Biochemist: How can a small helical protein grip a site that sets tryptophans and tyrosines among charged side chains? It must cover the rings without stranding the charges. The target is a DUF547 domain-containing protein from Alphaproteobacteria.

Target sequence: MLRSSRRGLILGGAGFLLAGPAGAQAGSVAGFTVNRAGSGTASHGAFDTLLGRRARASRDGVVRVDYAGWKASAADRAALKAYIASLVRLSPLALTRPEQFAFWANLYNAVTIDVVLEAWPVRSIRDIRSGLVAGPWKRKVVTVGGVALSLDDIEHNILRKGWSDPRVHYAVNCASFSCPNLPLRAWRGTTLGPGLDAAARAYVNAPRGVTFDGDVLVVSSIYKWYAADFGGSDARVIAHLARYADEPLKARLRAVTRIGRDTYDWSLNAVPRG

Starting minibinder: MKEPITPEELDEVLEQADSYVRRQASDEQLEQARSVLKEILEHYFVDGSILTFMFIYTLIDDIEEILERRR

The two are predicted to dock like this:
Amino acid sequence: MLRSSRRGLILGGAGFLLAGPAGAQAGSVAGFTVNRAGSGTASHGAFDTLLGRRARASRDGVVRVDYAGWKASAADRAALKAYIASLVRLSPLALTRPEQFAFWANLYNAVTIDVVLEAWPVRSIRDIRSGLVAGPWKRKVVTVGGVALSLDDIEHNILRKGWSDPRVHYAVNCASFSCPNLPLRAWRGTTLGPGLDAAARAYVNAPRGVTFDGDVLVVSSIYKWYAADFGGSDARVIAHLARYADEPLKARLRAVTRIGRDTYDWSLNAVPRG
Amino acid sequence: MKEPITPEELDEVLEQADSYVRRQASDEQLEQARSVLKEILEHYFVDGSILTFMFIYTLIDDIEEILERRR
Repeated sequence: MLRSSRRGLILGGAGFLLAGPAGAQAGSVAGFTVNRAGSGTASHGAFDTLLGRRARASRDGVVRVDYAGWKASAADRAALKAYIASLVRLSPLALTRPEQFAFWANLYNAVTIDVVLEAWPVRSIRDIRSGLVAGPWKRKVVTVGGVALSLDDIEHNILRKGWSDPRVHYAVNCASFSCPNLPLRAWRGTTLGPGLDAAARAYVNAPRGVTFDGDVLVVSSIYKWYAADFGGSDARVIAHLARYADEPLKARLRAVTRIGRDTYDWSLNAVPRG
Repeated sequence: MKEPITPEELDEVLEQADSYVRRQASDEQLEQARSVLKEILEHYFVDGSILTFMFIYTLIDDIEEILERRR
């Protein structure tokens, strides 16, 4: 049964689902979530160079990626793969705890870009699915410490489970317009806290993050999907938004008690072509 | 407040709905899959990645496109 009385969720010709998830890796993936640390750091300069060349803030505050230019550059494609390779050779638990967060967020963002480049040209992240369950999000795309990982593993099973910090949602970019921004410089443990706060401010103050339709508060669907991470109730979510909002948005947020609607745009975070 | 759906149960639903879309299954099967996916979004707590939510909305849209084309 798919719920307490789970009868209504069974699919198929007979109404049954036969395939399980890739749950076999959960215990070994869970090893990355332990609160253990070394003193190490990782080099992210190669990713800074690529982001500096291929990502830019648009006038609307959205960071967009020049996927077309990146795809056309054999050197930039090779540099991205070399950066990913340099990360997956590391032992994340040998890094400081903030650098472990930066490691996983940067790995997620770099691999997501690589997935988009491999499929380019595409108009949306949703177009990059060769069998939805077997798509790149569920497919094991990297191996770290002998553990095969998908993008889902990095976001959901490592970052969200390993850190009790709602700002994880501002660190990872799924290549969609409504995602929080891809950072213009790689995450680093030494600047993580202020960096995550800046990312939160950028998103909350953007119309795709928070807006009003008349008196109705409209938020990005991430605040509905992950309400528990942001405190659980509308009031606690709104308090989180108000913490990061600039005036006059902050005053409006303090005057409401409910979230009226949520929205999310899955189109690609690509620079426009002329 | 919502009843949780386990990741395993959700993956099973998504895999089967995706199979129906790829094989362009009967209208009855596609309508059933869309109904289940909408019920999950409306009445269940989904503990998934952002890409899990993308998959749910994509499947619903794909089903609606197939059914519209068949009218």

Structural biologist: Every structure and outcome here is a computational prediction, and none comes from an assay. The binder's third helix lays nonpolar side chains against target W137, W225, Y226 and W266, while the preceding loop meets target D152 and H156.

Biochemist: The first variant makes the binder substitutions A33->L, F45->I, T52->N and F53->K. How does it fare?

Structural biologist: It is predicted to be severely damaging, with no reliable pose. Binder F53 originally rests on target W225 and Y226. Putting a charge there may be costly, though the substitutions aren't tested separately.

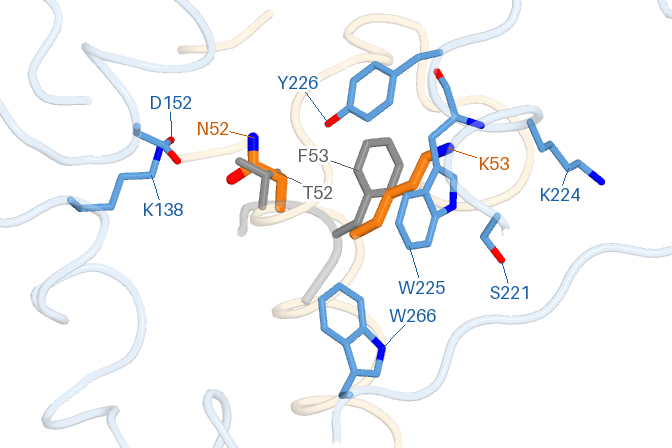
F53->K and T52->N, overlaid on the earlier pose near target K138, D152, W225 and Y226, with old side chains gray, new ones orange and target residues blue. These views use one predicted model apiece and draw its polar contacts as dashes; the description keeps to bonds found in a majority of the models.

Biochemist: What about Y44->L, I50->R, L51->V and F55->E?

Structural biologist: The prediction is strongly deleterious, and placement becomes uncertain. Binder I50 normally nestles against target C174, W225, Y264 and W266, while L51 and F55 cover target W137. Charges at 50 and 55 would probably suit these nonpolar surroundings poorly.

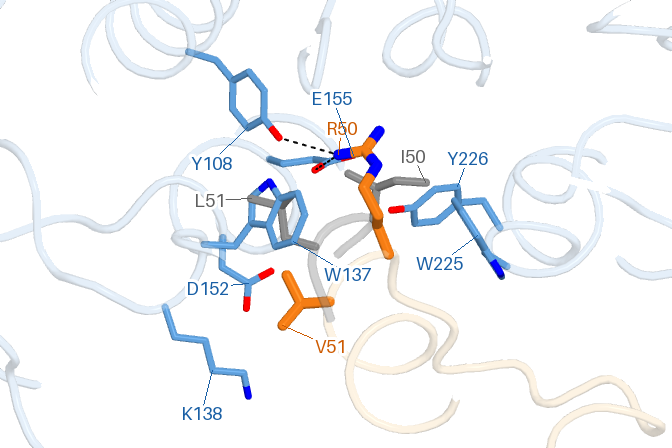
I50->R and L51->V with target W137, E155, W225 and Y226.

Biochemist: And D27->S, Y44->H, F53->H and F55->D?

Structural biologist: These are predicted to be very damaging, leaving no trustworthy complex. Both phenylalanines, which contact target rings, become more polar, plausibly weakening hydrophobic packing.

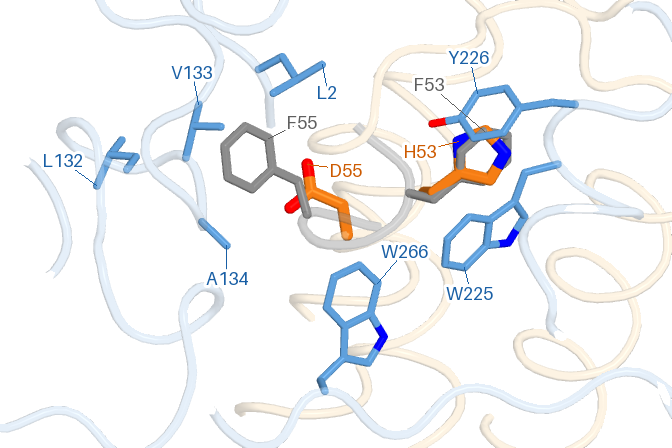
F55->D and F53->H with target V133, W225, Y226 and W266.

Biochemist: Next come V13->E, L14->F, A33->V and S49->T.

Structural biologist: That combination is predicted to be deleterious. In the binder's loop, T49 keeps serine's hydrogen bond to target D152 and adds packing against target E155 and H156. But the binder shifts, position 33 leaves target L11, and binder D18 loses its salt bridge to target R129. Threonine itself may not be the problem.

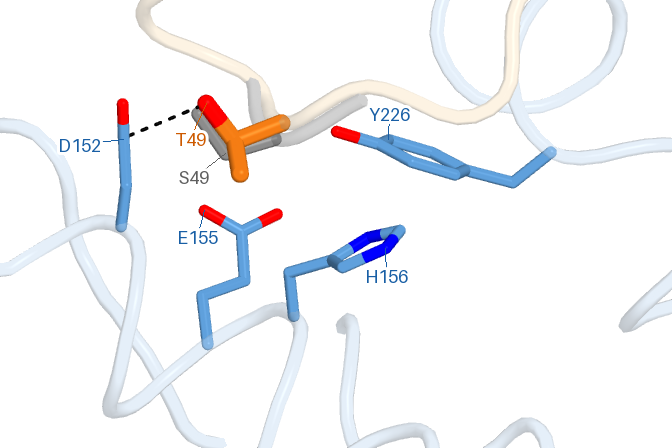
S49->T with target D152, E155, H156 and Y226.

Biochemist: How do I5->Q, R22->E, V36->A and I50->L compare with the running best?

Structural biologist: They are predicted to be damaging. Binder L50 retains the backbone hydrogen bonds to target E155 and Y226 but no longer packs against target E155 or Y264, suggesting that side-chain shape matters. The smaller binder A36 loses target L11, and the shifted pose again breaks binder D18's salt bridge.

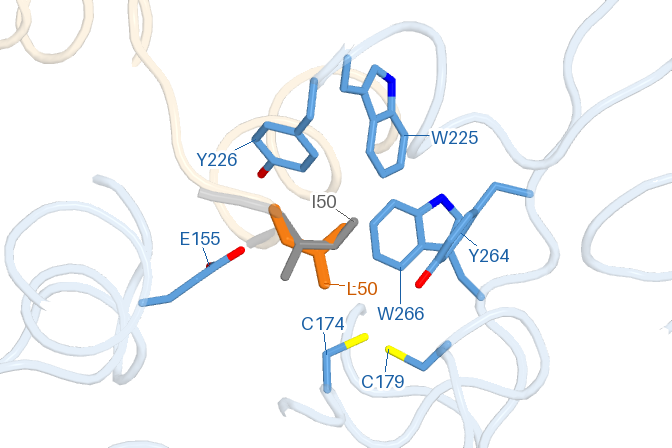
I50->L with target E155, C174, W225, Y264 and W266.

Biochemist: Suppose the variant carries S49->K, F53->L, M54->I and F55->Y.

Structural biologist: A highly deleterious effect is predicted, with no dependable pose. Lysine removes the hydroxyl that bonds to target D152. Binder M54 originally lies against target I125, R126, W137 and W266, where a branched replacement may fit less well.

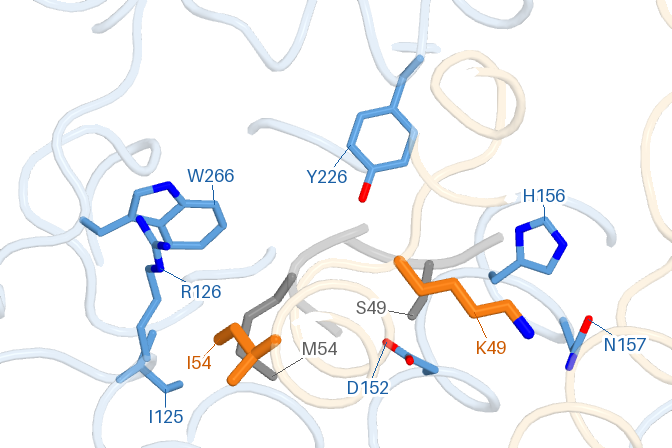
M54->I and S49->K with target I125, R126, D152 and W266.

Biochemist: What happens with E8->Y, E9->D, D11->N and Y57->R?

Structural biologist: They are predicted to do heavy damage, and the binder finds no clear position. In the starting design, binder E9 pairs with target R6, D11 with target K138, and Y57 packs against target W225. Shortening one acid, neutralizing another and replacing the ring could each contribute.

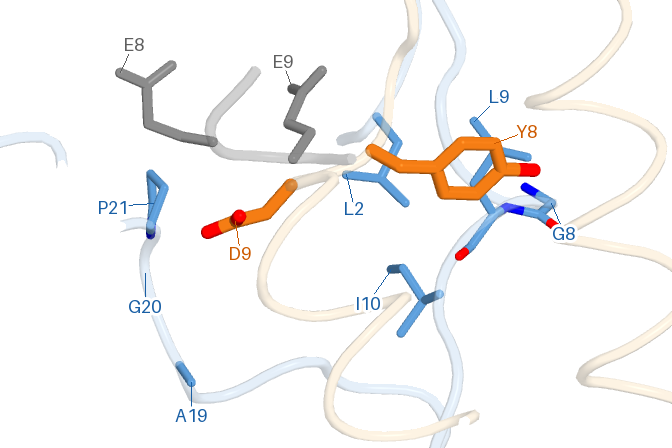
E9->D and E8->Y, overlaid on the earlier pose near target L2, L9 and I10.

Biochemist: And just F53->S with F55->Y?

Structural biologist: Even this pair is predicted to be severely deleterious, without a credible pose. Serine removes the ring lying against target W225 and Y226, while tyrosine adds a hydroxyl to the one beside target W137. I suspect the lost ring, but can't separate them.

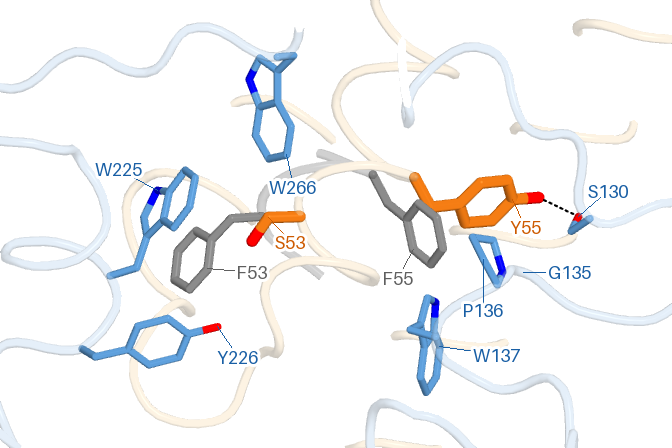
F55->Y and F53->S with target W137, W225, Y226 and W266.

Biochemist: What if S49->T accompanies F55->D?

Structural biologist: The result is predicted to be greatly damaging, with the docking unresolved. An earlier variant with T49 still has a defined pose, so the likelier cause is a carboxylate replacing the ring against target W137.

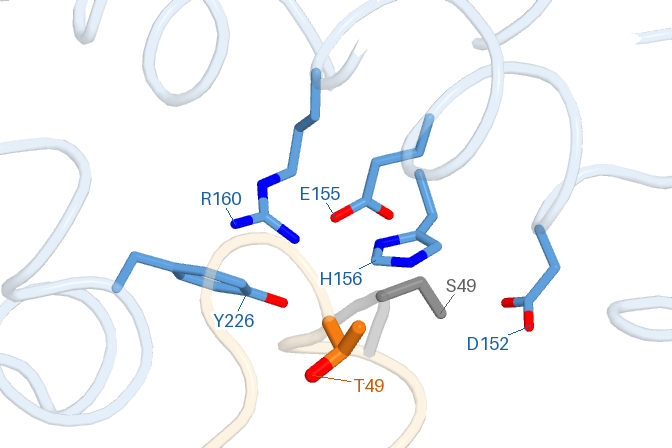
S49->T, overlaid on the earlier pose near target D152, E155 and H156.

Biochemist: Consider E15->F, A33->Y, S49->N and L51->F.

Structural biologist: Those are predicted to be strongly deleterious, and no convincing arrangement emerges. Each enlarges a contacting residue. Crowding is possible where binder S49 meets target D152, or where binder L51 fits against target W137 and L151.

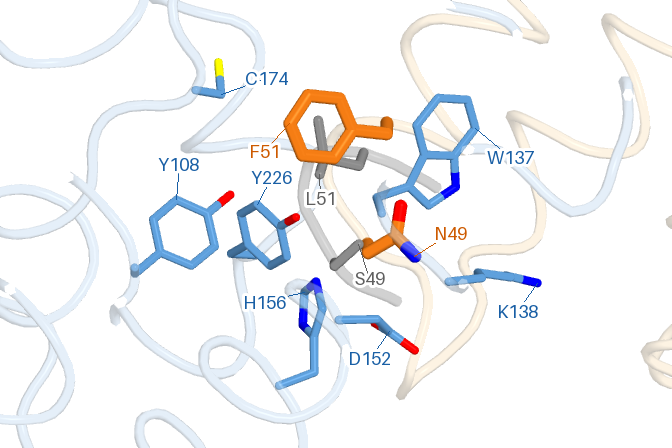
S49->N and L51->F with target Y108, W137, D152 and H156.

Biochemist: What of L14->N, Q16->N, D18->G and L59->H?

Structural biologist: Predictions make this set very damaging, with no settled pose. Glycine removes the acid paired with target R129 and may loosen the first helix. The leucines only graze the target, so replacing them might instead disturb the binder's fold.

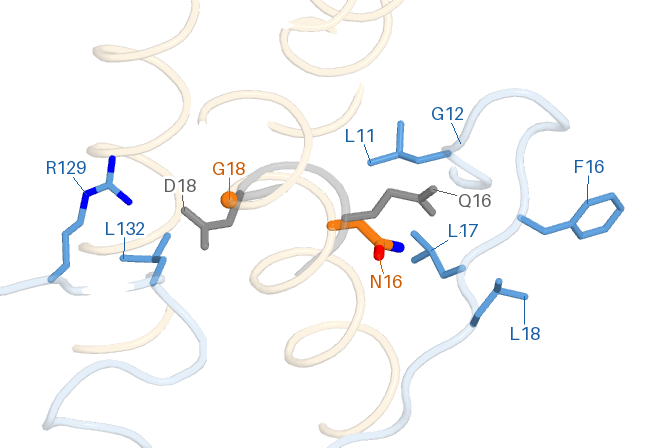
Q16->N and D18->G, overlaid on the earlier pose near target L11, L17 and R129.

Biochemist: How about E31->R and T58->I?

Structural biologist: This variant is predicted to be advantageous and becomes the running best, carrying both forward. In the third helix, binder T58 packs against target R126, whereas I58, in a shifted pose, meets target I125 and R129. A nonpolar side chain suits isoleucine and arginine's hydrocarbon stem. Position 31 makes no lasting target contact either way, so I58 is the likelier contributor, although binder D11 loses its salt bridge.

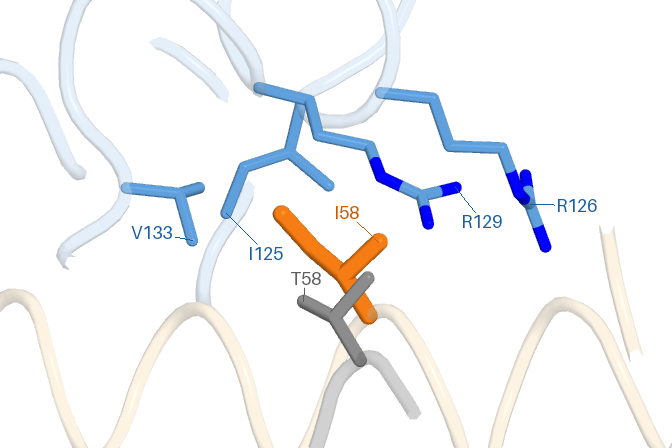
T58->I with target I125, R126, R129 and V133.

Biochemist: On that background, what do E15->Y, L41->N, M54->V and Y57->F do?

Structural biologist: They are predicted to be highly deleterious. The shorter binder V54 keeps target W266 and gains Y264 but loses I125 and C174. Binder position 41 loses its backbone hydrogen bond to target K224. As the pose moves, binder I50 leaves target Y264 and W266, so the central packing seems disrupted even though F57 retains its aromatic partners.

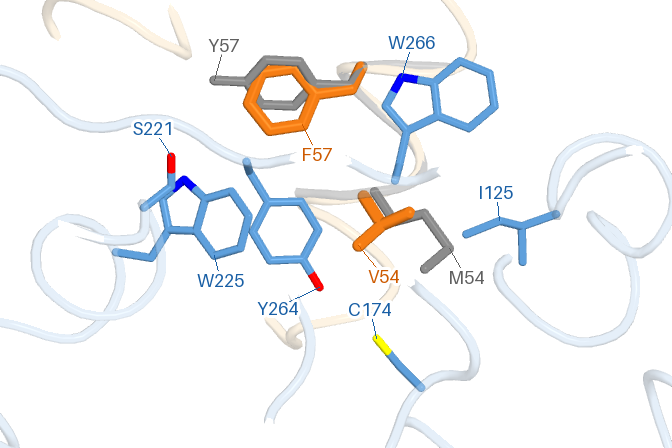
M54->V and Y57->F, with the old binder overlaid on the new pose, near target I125, C174, W225 and W266.

Biochemist: And E8->A, E12->L, E15->N and G48->N?

Structural biologist: Together they are predicted to be beneficial, and all enter the new running best. Binder L12 in the first helix reaches target L17, a nonpolar contact that glutamate doesn't make. Binder N48 preserves the backbone hydrogen bond to target Y226, while A8 and N15 remain without steady partners. Binder D11 regains target K138, and binder K2 no longer sits near the like-charged target K224. No single substitution can take the credit.

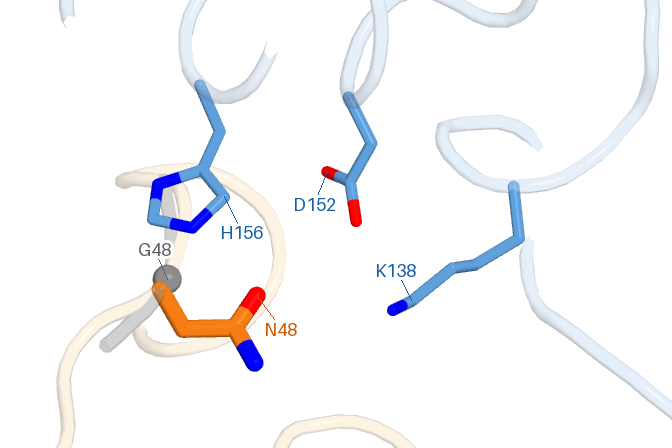
G48->N, with the old binder overlaid on the new pose, near target K138, D152 and H156.

Biochemist: What about E9->M and S49->R?

Structural biologist: The pair is predicted to be severely damaging, leaving the pose uncertain. Binder E9 has no persistent contact in the running best, so suspicion falls on bulky arginine replacing the serine bonded to target D152.

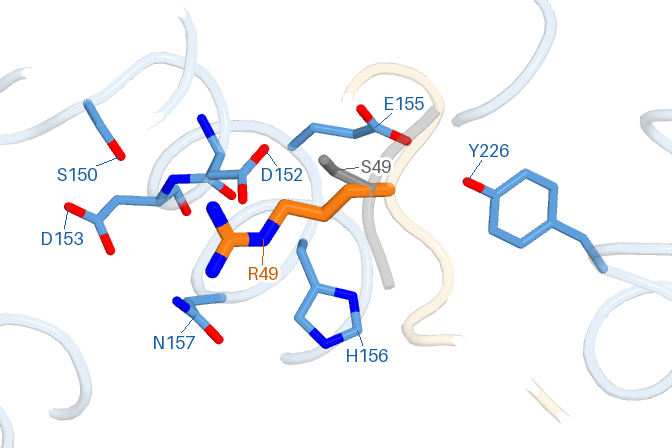
S49->R, overlaid on the earlier pose near target D152, E155 and H156.

Biochemist: Which design comes out best overall?

Structural biologist: The one combining E8->A, E12->L, E15->N, E31->R, G48->N and T58->I. It is predicted to be greatly advantageous over the start, with a confidently modelled interface.

Final sequence: MKEPITPAELDLVLNQADSYVRRQASDEQLRQARSVLKEILEHYFVDNSILTFMFIYILIDDIEEILERRR

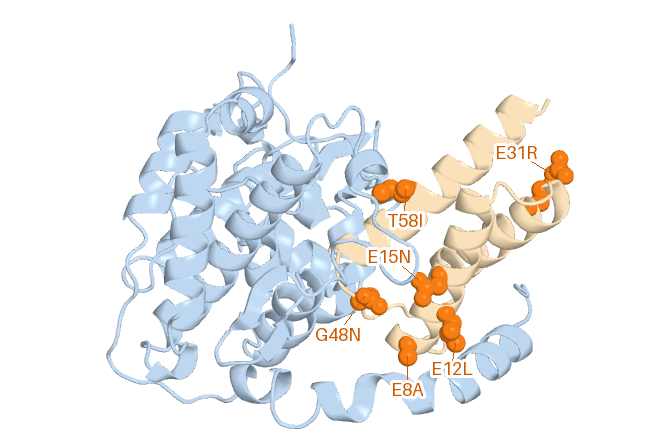
The whole final complex, with the target pale blue, the binder pale orange and side chains that differ from the start as orange spheres.

Biochemist: So what does this target want from a binder?

Structural biologist: The predictions favor a hydrophobic third helix: I50, F53, M54 and Y57 around target W225 and W266, L51 against target L151, F55 against target W137, and I58 beside target I125. They favor a small hydroxyl at binder 49 for target D152, and a loop backbone able to bond to target H156, E155 and Y226. Around the edge, binder L12 meets target L17, and the binder's acids D11, D18, D47, D62 and E65 pair with target K138, R129, R160 and R126. Since the substitutions come in groups, the cautions are inferences: avoid bulk at 49, charged or more polar residues at 50, 53 and 55, and shorter branched side chains at 54.